Tuning a helical minibinder against GroES

The target is the bacterial co-chaperonin GroES: MSKKIKPLADRVLIKEEDEKKGGETKSGIFIPETVGKDNSTHRGEVLAVGEGKYDDGKLIPVSVSVGDTVLFQWGDKLTIDDEEYWVVGESNILAIIK

The starting design is a 73-residue minibinder: SSEEEEALRSFDAVLEEFLRNGGSEEQAEQFRRSGRRILRQRADSEEERERRLNMFINFIAAMQEIVEELKQQ

The site includes the target's C-terminal stretch from E90 to I97, its strand residues R43 and L71, and loops at N39 to T41 and Q73 to W74. In the starting design, binder helix 2 follows the C-terminal stretch, helix 3 reaches across the other patches, and helix 1 meets the target around I29 to P32. All structures and binding changes here are computed, not measured. Mutations always refer to the binder, and each variant is compared with the working design, the best one so far.

What does E69→A do in helix 3? Result: it ranks lower. The glutamate forms salt bridges with target K20 and R43, which a methyl group cannot replace. The variant has no reliable predicted placement, so lost charge pairing is an inferred cause.

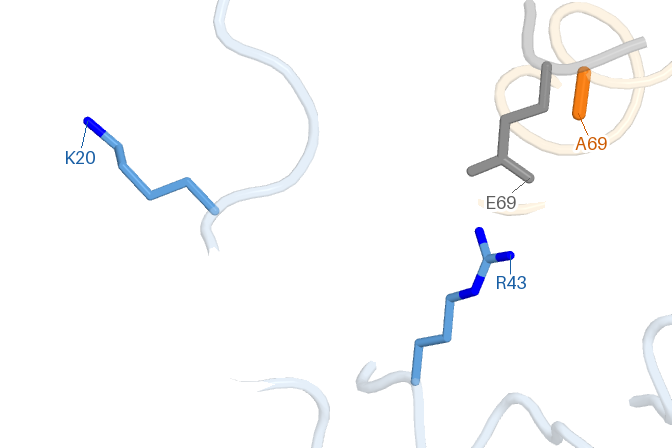
E69→A near target K20 and R43, with the old side chain gray, the new one orange and target residues blue. Throughout, dashed lines are the polar contacts of just the one model drawn; the text goes by what most predictions agree on, which may be fewer bonds.

How about E69→W at the same position? Result: it is predicted to destabilize the complex severely. Tryptophan also gives up the negative charge and may be awkwardly bulky beside the basic target residues, though the model cannot place this variant with confidence.

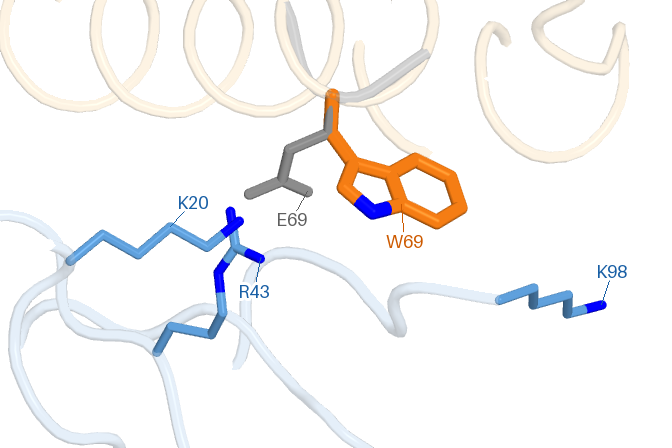
E69→W laid onto the earlier design's pose, with target K20, R43 and K98.

What happens with S10→Q + V14→A + Q30→E + I66→L? Result: the set is expected to reduce affinity. Originally, binder S10 and Q30 hydrogen-bond to the backbone of target F30 and I96, while binder V14 and I66 rest against target I29 and I97. The new binding geometry is uncertain, and no single mutation can be blamed.

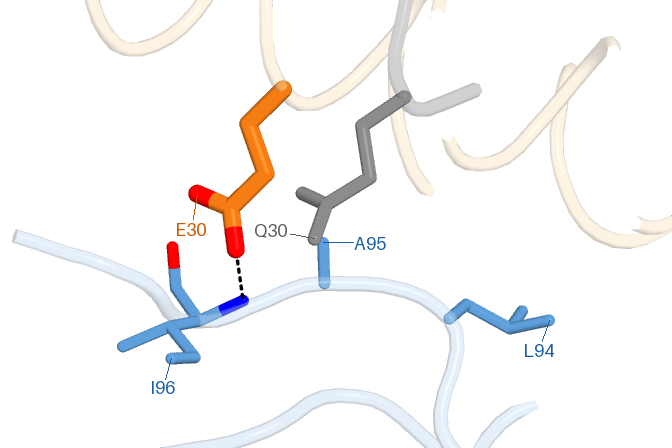
Q30→E beside target L94, A95 and I96.

How does E26→R + F59→Y + E69→A + Q72→S fare? Result: it ranks far lower, with no dependable docking. Binder E26 and Q72 have no lasting contacts to lose, but F59 lies against target L94, where an added hydroxyl could be hard to bury. E69→A is already unfavorable alone.

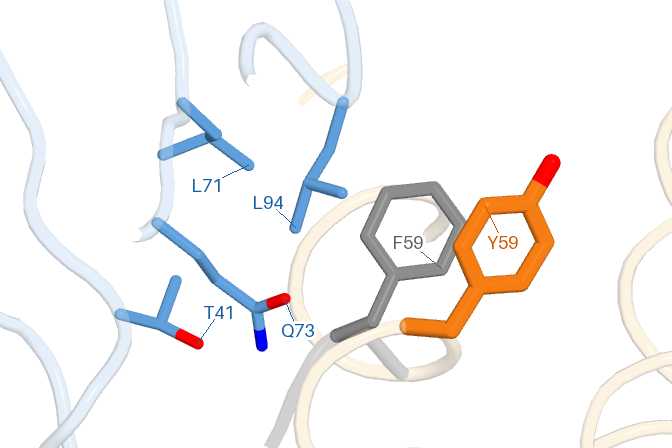
F59→Y among target T41, L71, Q73 and L94.

What about E17→L + E26→D + S34→D + I66→D? Result: a large drop in affinity is expected. Binder E17, S34 and I66 originally meet target I29, L94 and I97, respectively. Putting aspartates against the latter two hydrophobic residues is plausibly costly, but the variant's placement is too uncertain to tell.

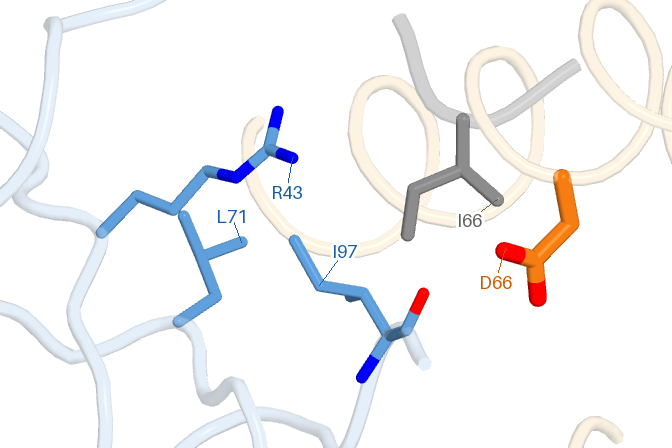
I66→D with target R43, L71 and I97.

What comes of M55→E in helix 3? Result: it is predicted to destabilize the complex. Methionine nestles against target N39, Q73 and W74. Glutamate keeps the backbone hydrogen bond to target Q73 and adds a bond to W74, but no longer packs against Q73. Binder Q64 also loses its bond to target S27. The new polar contact may not repay the cost of partly burying a charge.

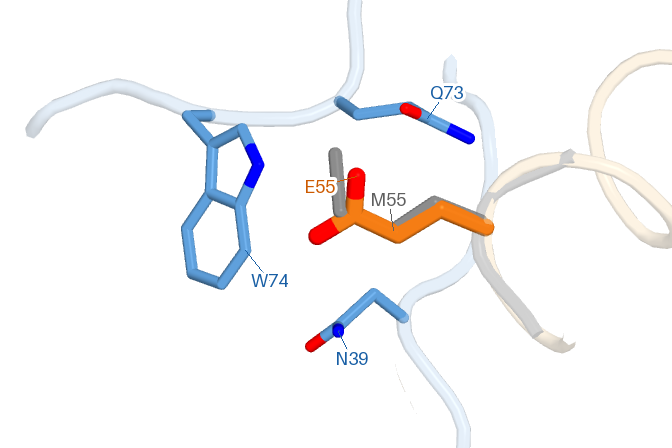
M55→E beside target N39, Q73 and W74.

Does S10→E + E50→Q + R51→Q + M55→L change things? Result: it ranks about level, and the working design stays. The binder shifts, with its E10 hydrogen-bonding to target S27 and its Q51 to target N39. Meanwhile, binder Q50 lets go of target V35, and L55 retains only target N39. Gains and losses seem to cancel.

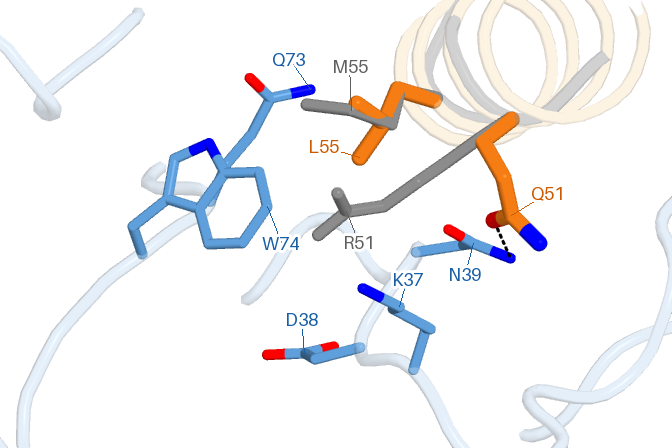
M55→L and R51→Q near target N39, Q73 and W74, with the old binder laid onto the new pose.

Where does A13→F + N58→Y + F59→V + Q72→S land? Result: it ranks much lower. Binder N58 and F59 originally hydrogen-bond to the target's N39 to T41 loop, with F59 also covering target L94. Enlarging one and shrinking the other could spoil that fit, although no trustworthy arrangement emerges to show it.

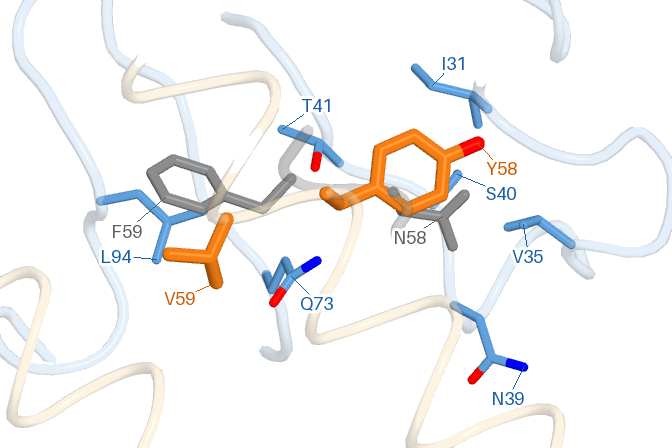
N58→Y and F59→V with target N39, S40, T41 and L94.

What does Q27→V do in helix 2? Result: it is expected to enhance affinity and joins the working design. Glutamine's hydrogen bond to the backbone of target I96 disappears, and valine only grazes I96 and I97. However, binder F31 now reaches target I97 and binder I66 reaches target L71, while binder I38 leaves target L94. The smaller, nonpolar residue may let neighboring hydrophobic groups settle closer.

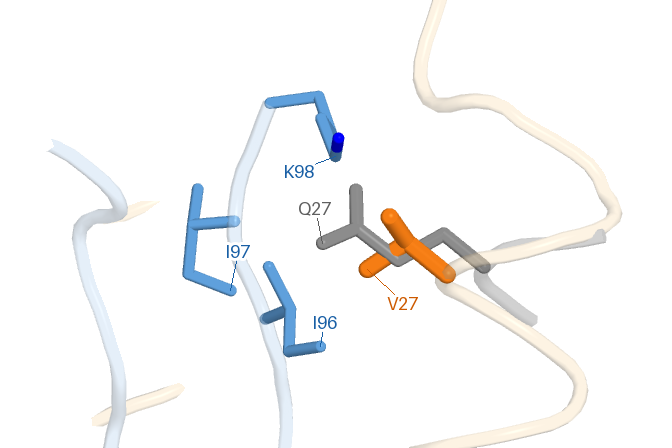
Q27→V beside target I96, I97 and K98.

And Q30→S, one turn along? Result: it is predicted to destabilize the complex sharply. Serine still touches target A95 but loses glutamine's hydrogen bond to the backbone of target I96, and more distant contacts with target I29 and V35 fall away. In this setting, the shorter side chain apparently cannot reach its partner.

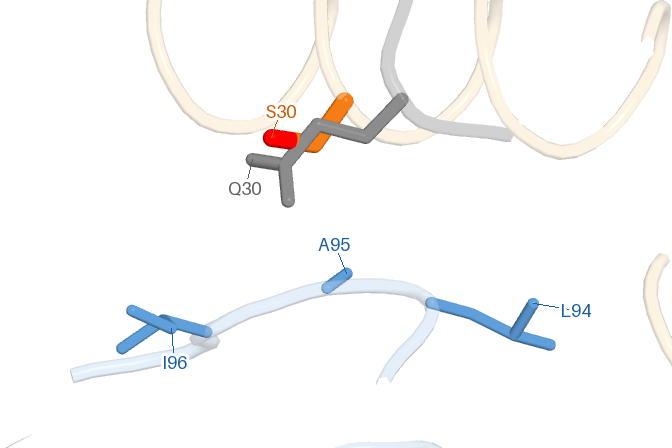
Q30→S with target L94, A95 and I96.

How does E69→I compare? Result: it ranks far lower. The salt bridge to target R43 gives way to a glancing contact. Small, aromatic and branched replacements have all lost ground here, which points to a need for the negative charge.

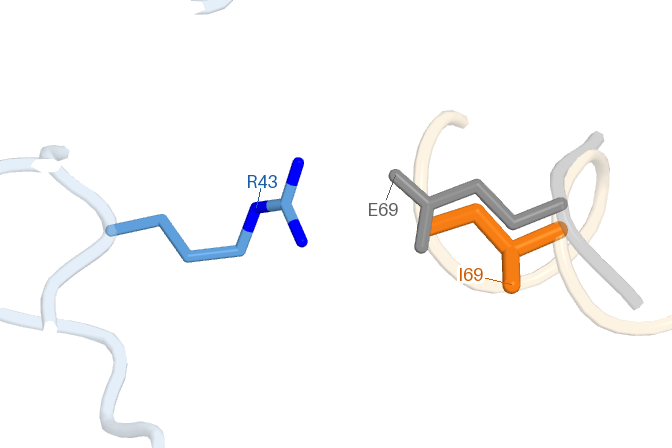
E69→I opposite target R43.

What is the effect of F31→Y in helix 2? Result: it is expected to reduce affinity greatly. Phenylalanine sits against target A95 and I97, whereas tyrosine keeps only A95. The hydroxyl probably fits poorly in this nonpolar patch.

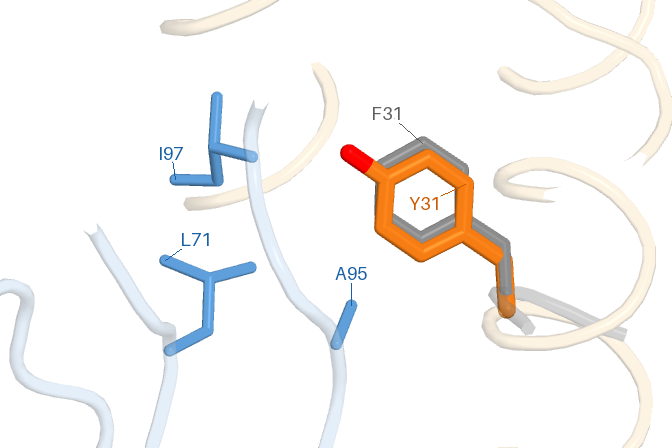
F31→Y among target L71, A95 and I97.

What follows from Q30→V + N58→H + Q64→S + E68→S? Result: strong destabilization is predicted. The original residues hydrogen-bond to target I96, N39 and S27, so the set disturbs polar contacts across the site. Without a reliable model of the complex, the individual effects stay unknown.

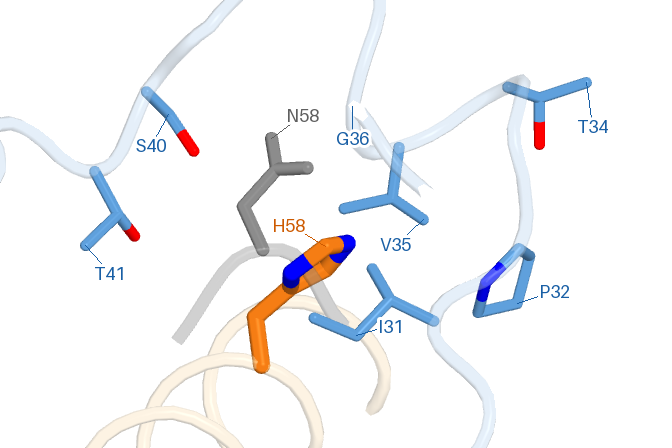
N58→H near target T34, V35, S40 and T41.

What about N58→S in helix 3? Result: it is predicted to stabilize the complex and is carried forward. Asparagine bonds to the backbone of target N39 and leans on N39 and S40. Serine hydrogen-bonds along target N39, S40 and T41, and binder F59 gains target L71, although binder M55 loses N39. A compact hydroxyl seems to suit this polar loop.

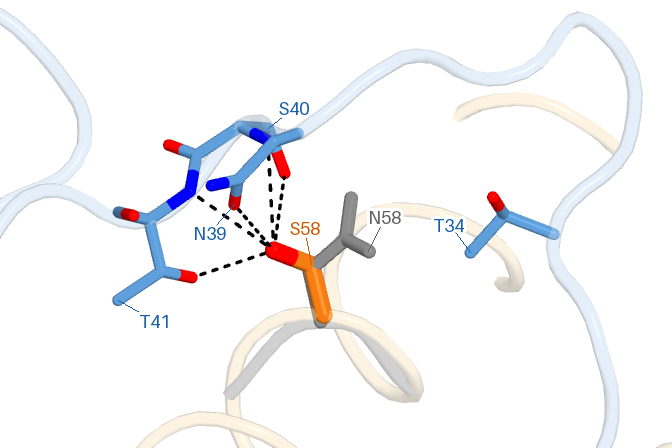
N58→S with target T34, N39, S40 and T41.

Does Q41→E, in a binder loop, matter? Result: predicted affinity is essentially unchanged, and the mutation is not kept. Glutamine only brushes target W74, and glutamate has no persistent partner. Elsewhere, helix 3 gains contacts as helix 1 loses them.

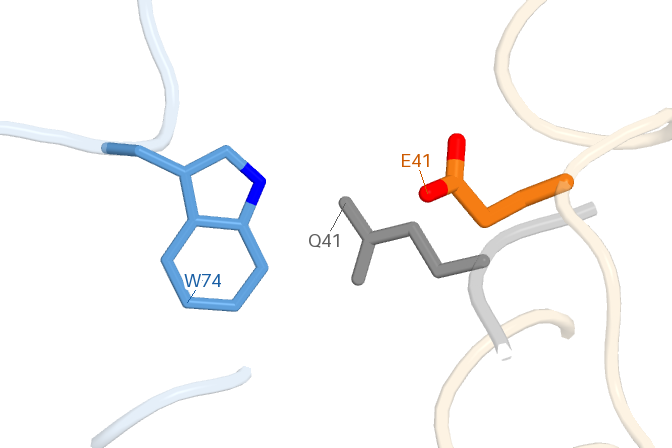
Q41→E near target W74.

How does R37→I fare in helix 2? Result: it ranks about the same, so the working design stands. Arginine's hydrogen bond to the backbone of target S91 vanishes, and isoleucine finds no regular contact. That bond appears dispensable, or is offset by new helix 3 contacts with target N39 and I31.

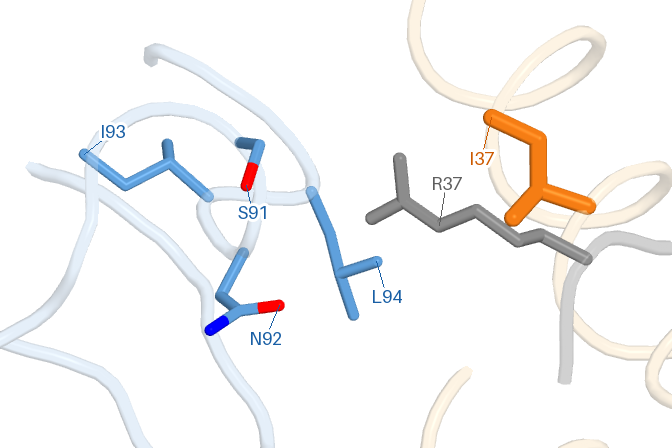
R37→I beside target S91, N92, I93 and L94.

What happens with Q30→S + S34→G + R37→K + I57→M? Result: the combination is expected to enhance affinity and becomes the working design. Binder G34 makes a backbone-to-backbone hydrogen bond with target L94. Binder K37 bonds to the backbone of target S91 and I93 and lies along L94. Binder M57 gives up isoleucine's contacts with target P32 and T34, and helix 1 loses contacts too.

This time binder S30 does bond to target I96, although Q30→S alone ranks far lower. Glycine may let helix 2 approach closely enough for serine to reach, consistent with binder V27 now resting on target I97. No variant isolates that effect, so the credit belongs to the set.

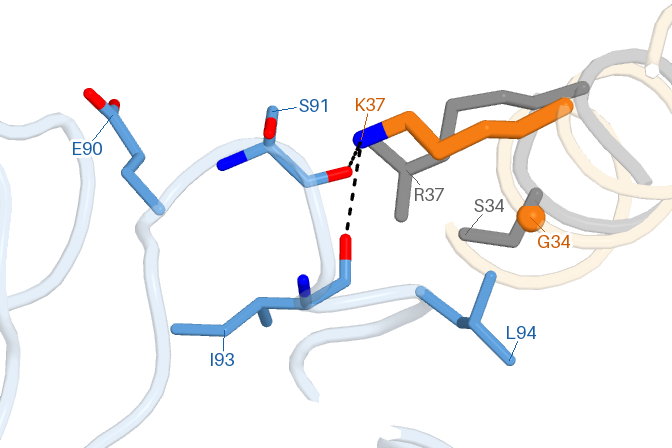
R37→K and S34→G with target S91, I93 and L94, with the old binder laid onto the new pose.

What does V27→A + R33→K + K37→R + I66→V do? Result: it ranks lower and is set aside. Binder A27 loses target I97, R37 keeps lysine's hydrogen bonds but not its contact with target L94, and G34 loses its backbone bond. Binder V66 still meets target I97, while position 33 has little contact either way. A looser helix 2 is a plausible explanation.

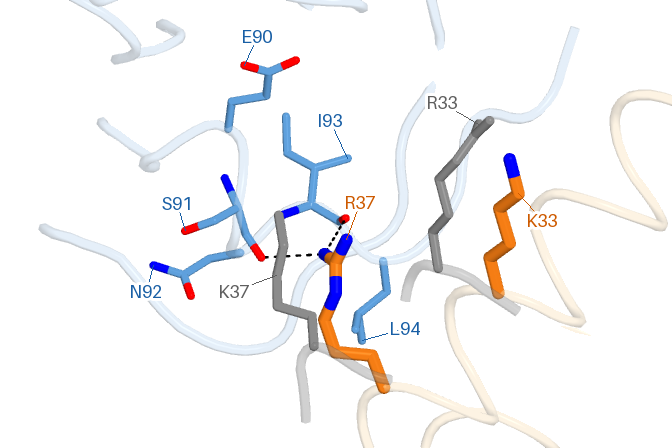
K37→R and R33→K near target E90, S91, I93 and L94.

The best design overall carries Q27→V + Q30→S + S34→G + R37→K + I57→M + N58→S. It ranks far higher than the start and has a confidently predicted interface.

Its sequence is: SSEEEEALRSFDAVLEEFLRNGGSEEVAESFRRGGRKILRQRADSEEERERRLNMFMSFIAAMQEIVEELKQQ

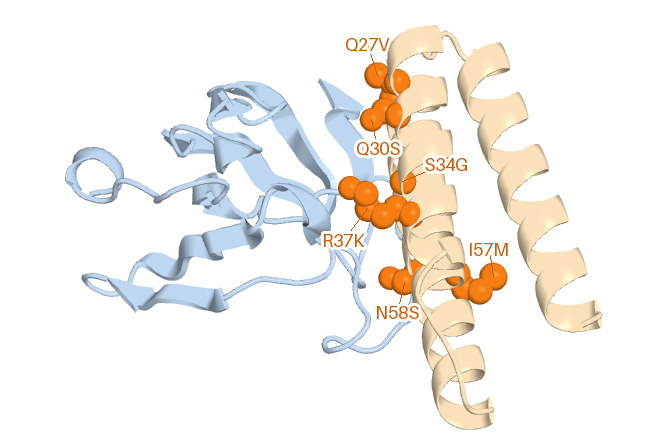
The final complex, with the target pale blue, the binder pale orange and side chains that differ from the start as orange spheres.

The predictions favor a binder that covers target L71, L94, A95 and I97 with nonpolar side chains, supplied here by binder V27, F31, I38, F59 and I66. They favor binder S30, G34 and K37 as a group, hydrogen-bonding to the target backbone between S91 and I96. On helix 3, they favor a small hydroxyl at 58 for the target's N39 to T41 loop, an uncharged residue such as methionine at 55 against target Q73 and W74, and glutamate at 69 opposite target R43. Helix 1 makes no steady contact in the final interface.

The models argue against removing the charge at binder position 69, adding a hydroxyl to F31, putting glutamate at 55, or shortening Q30 on its own. Bulky rings at 58 and aspartates at 34 and 66 also look unpromising, though they appear only alongside other mutations.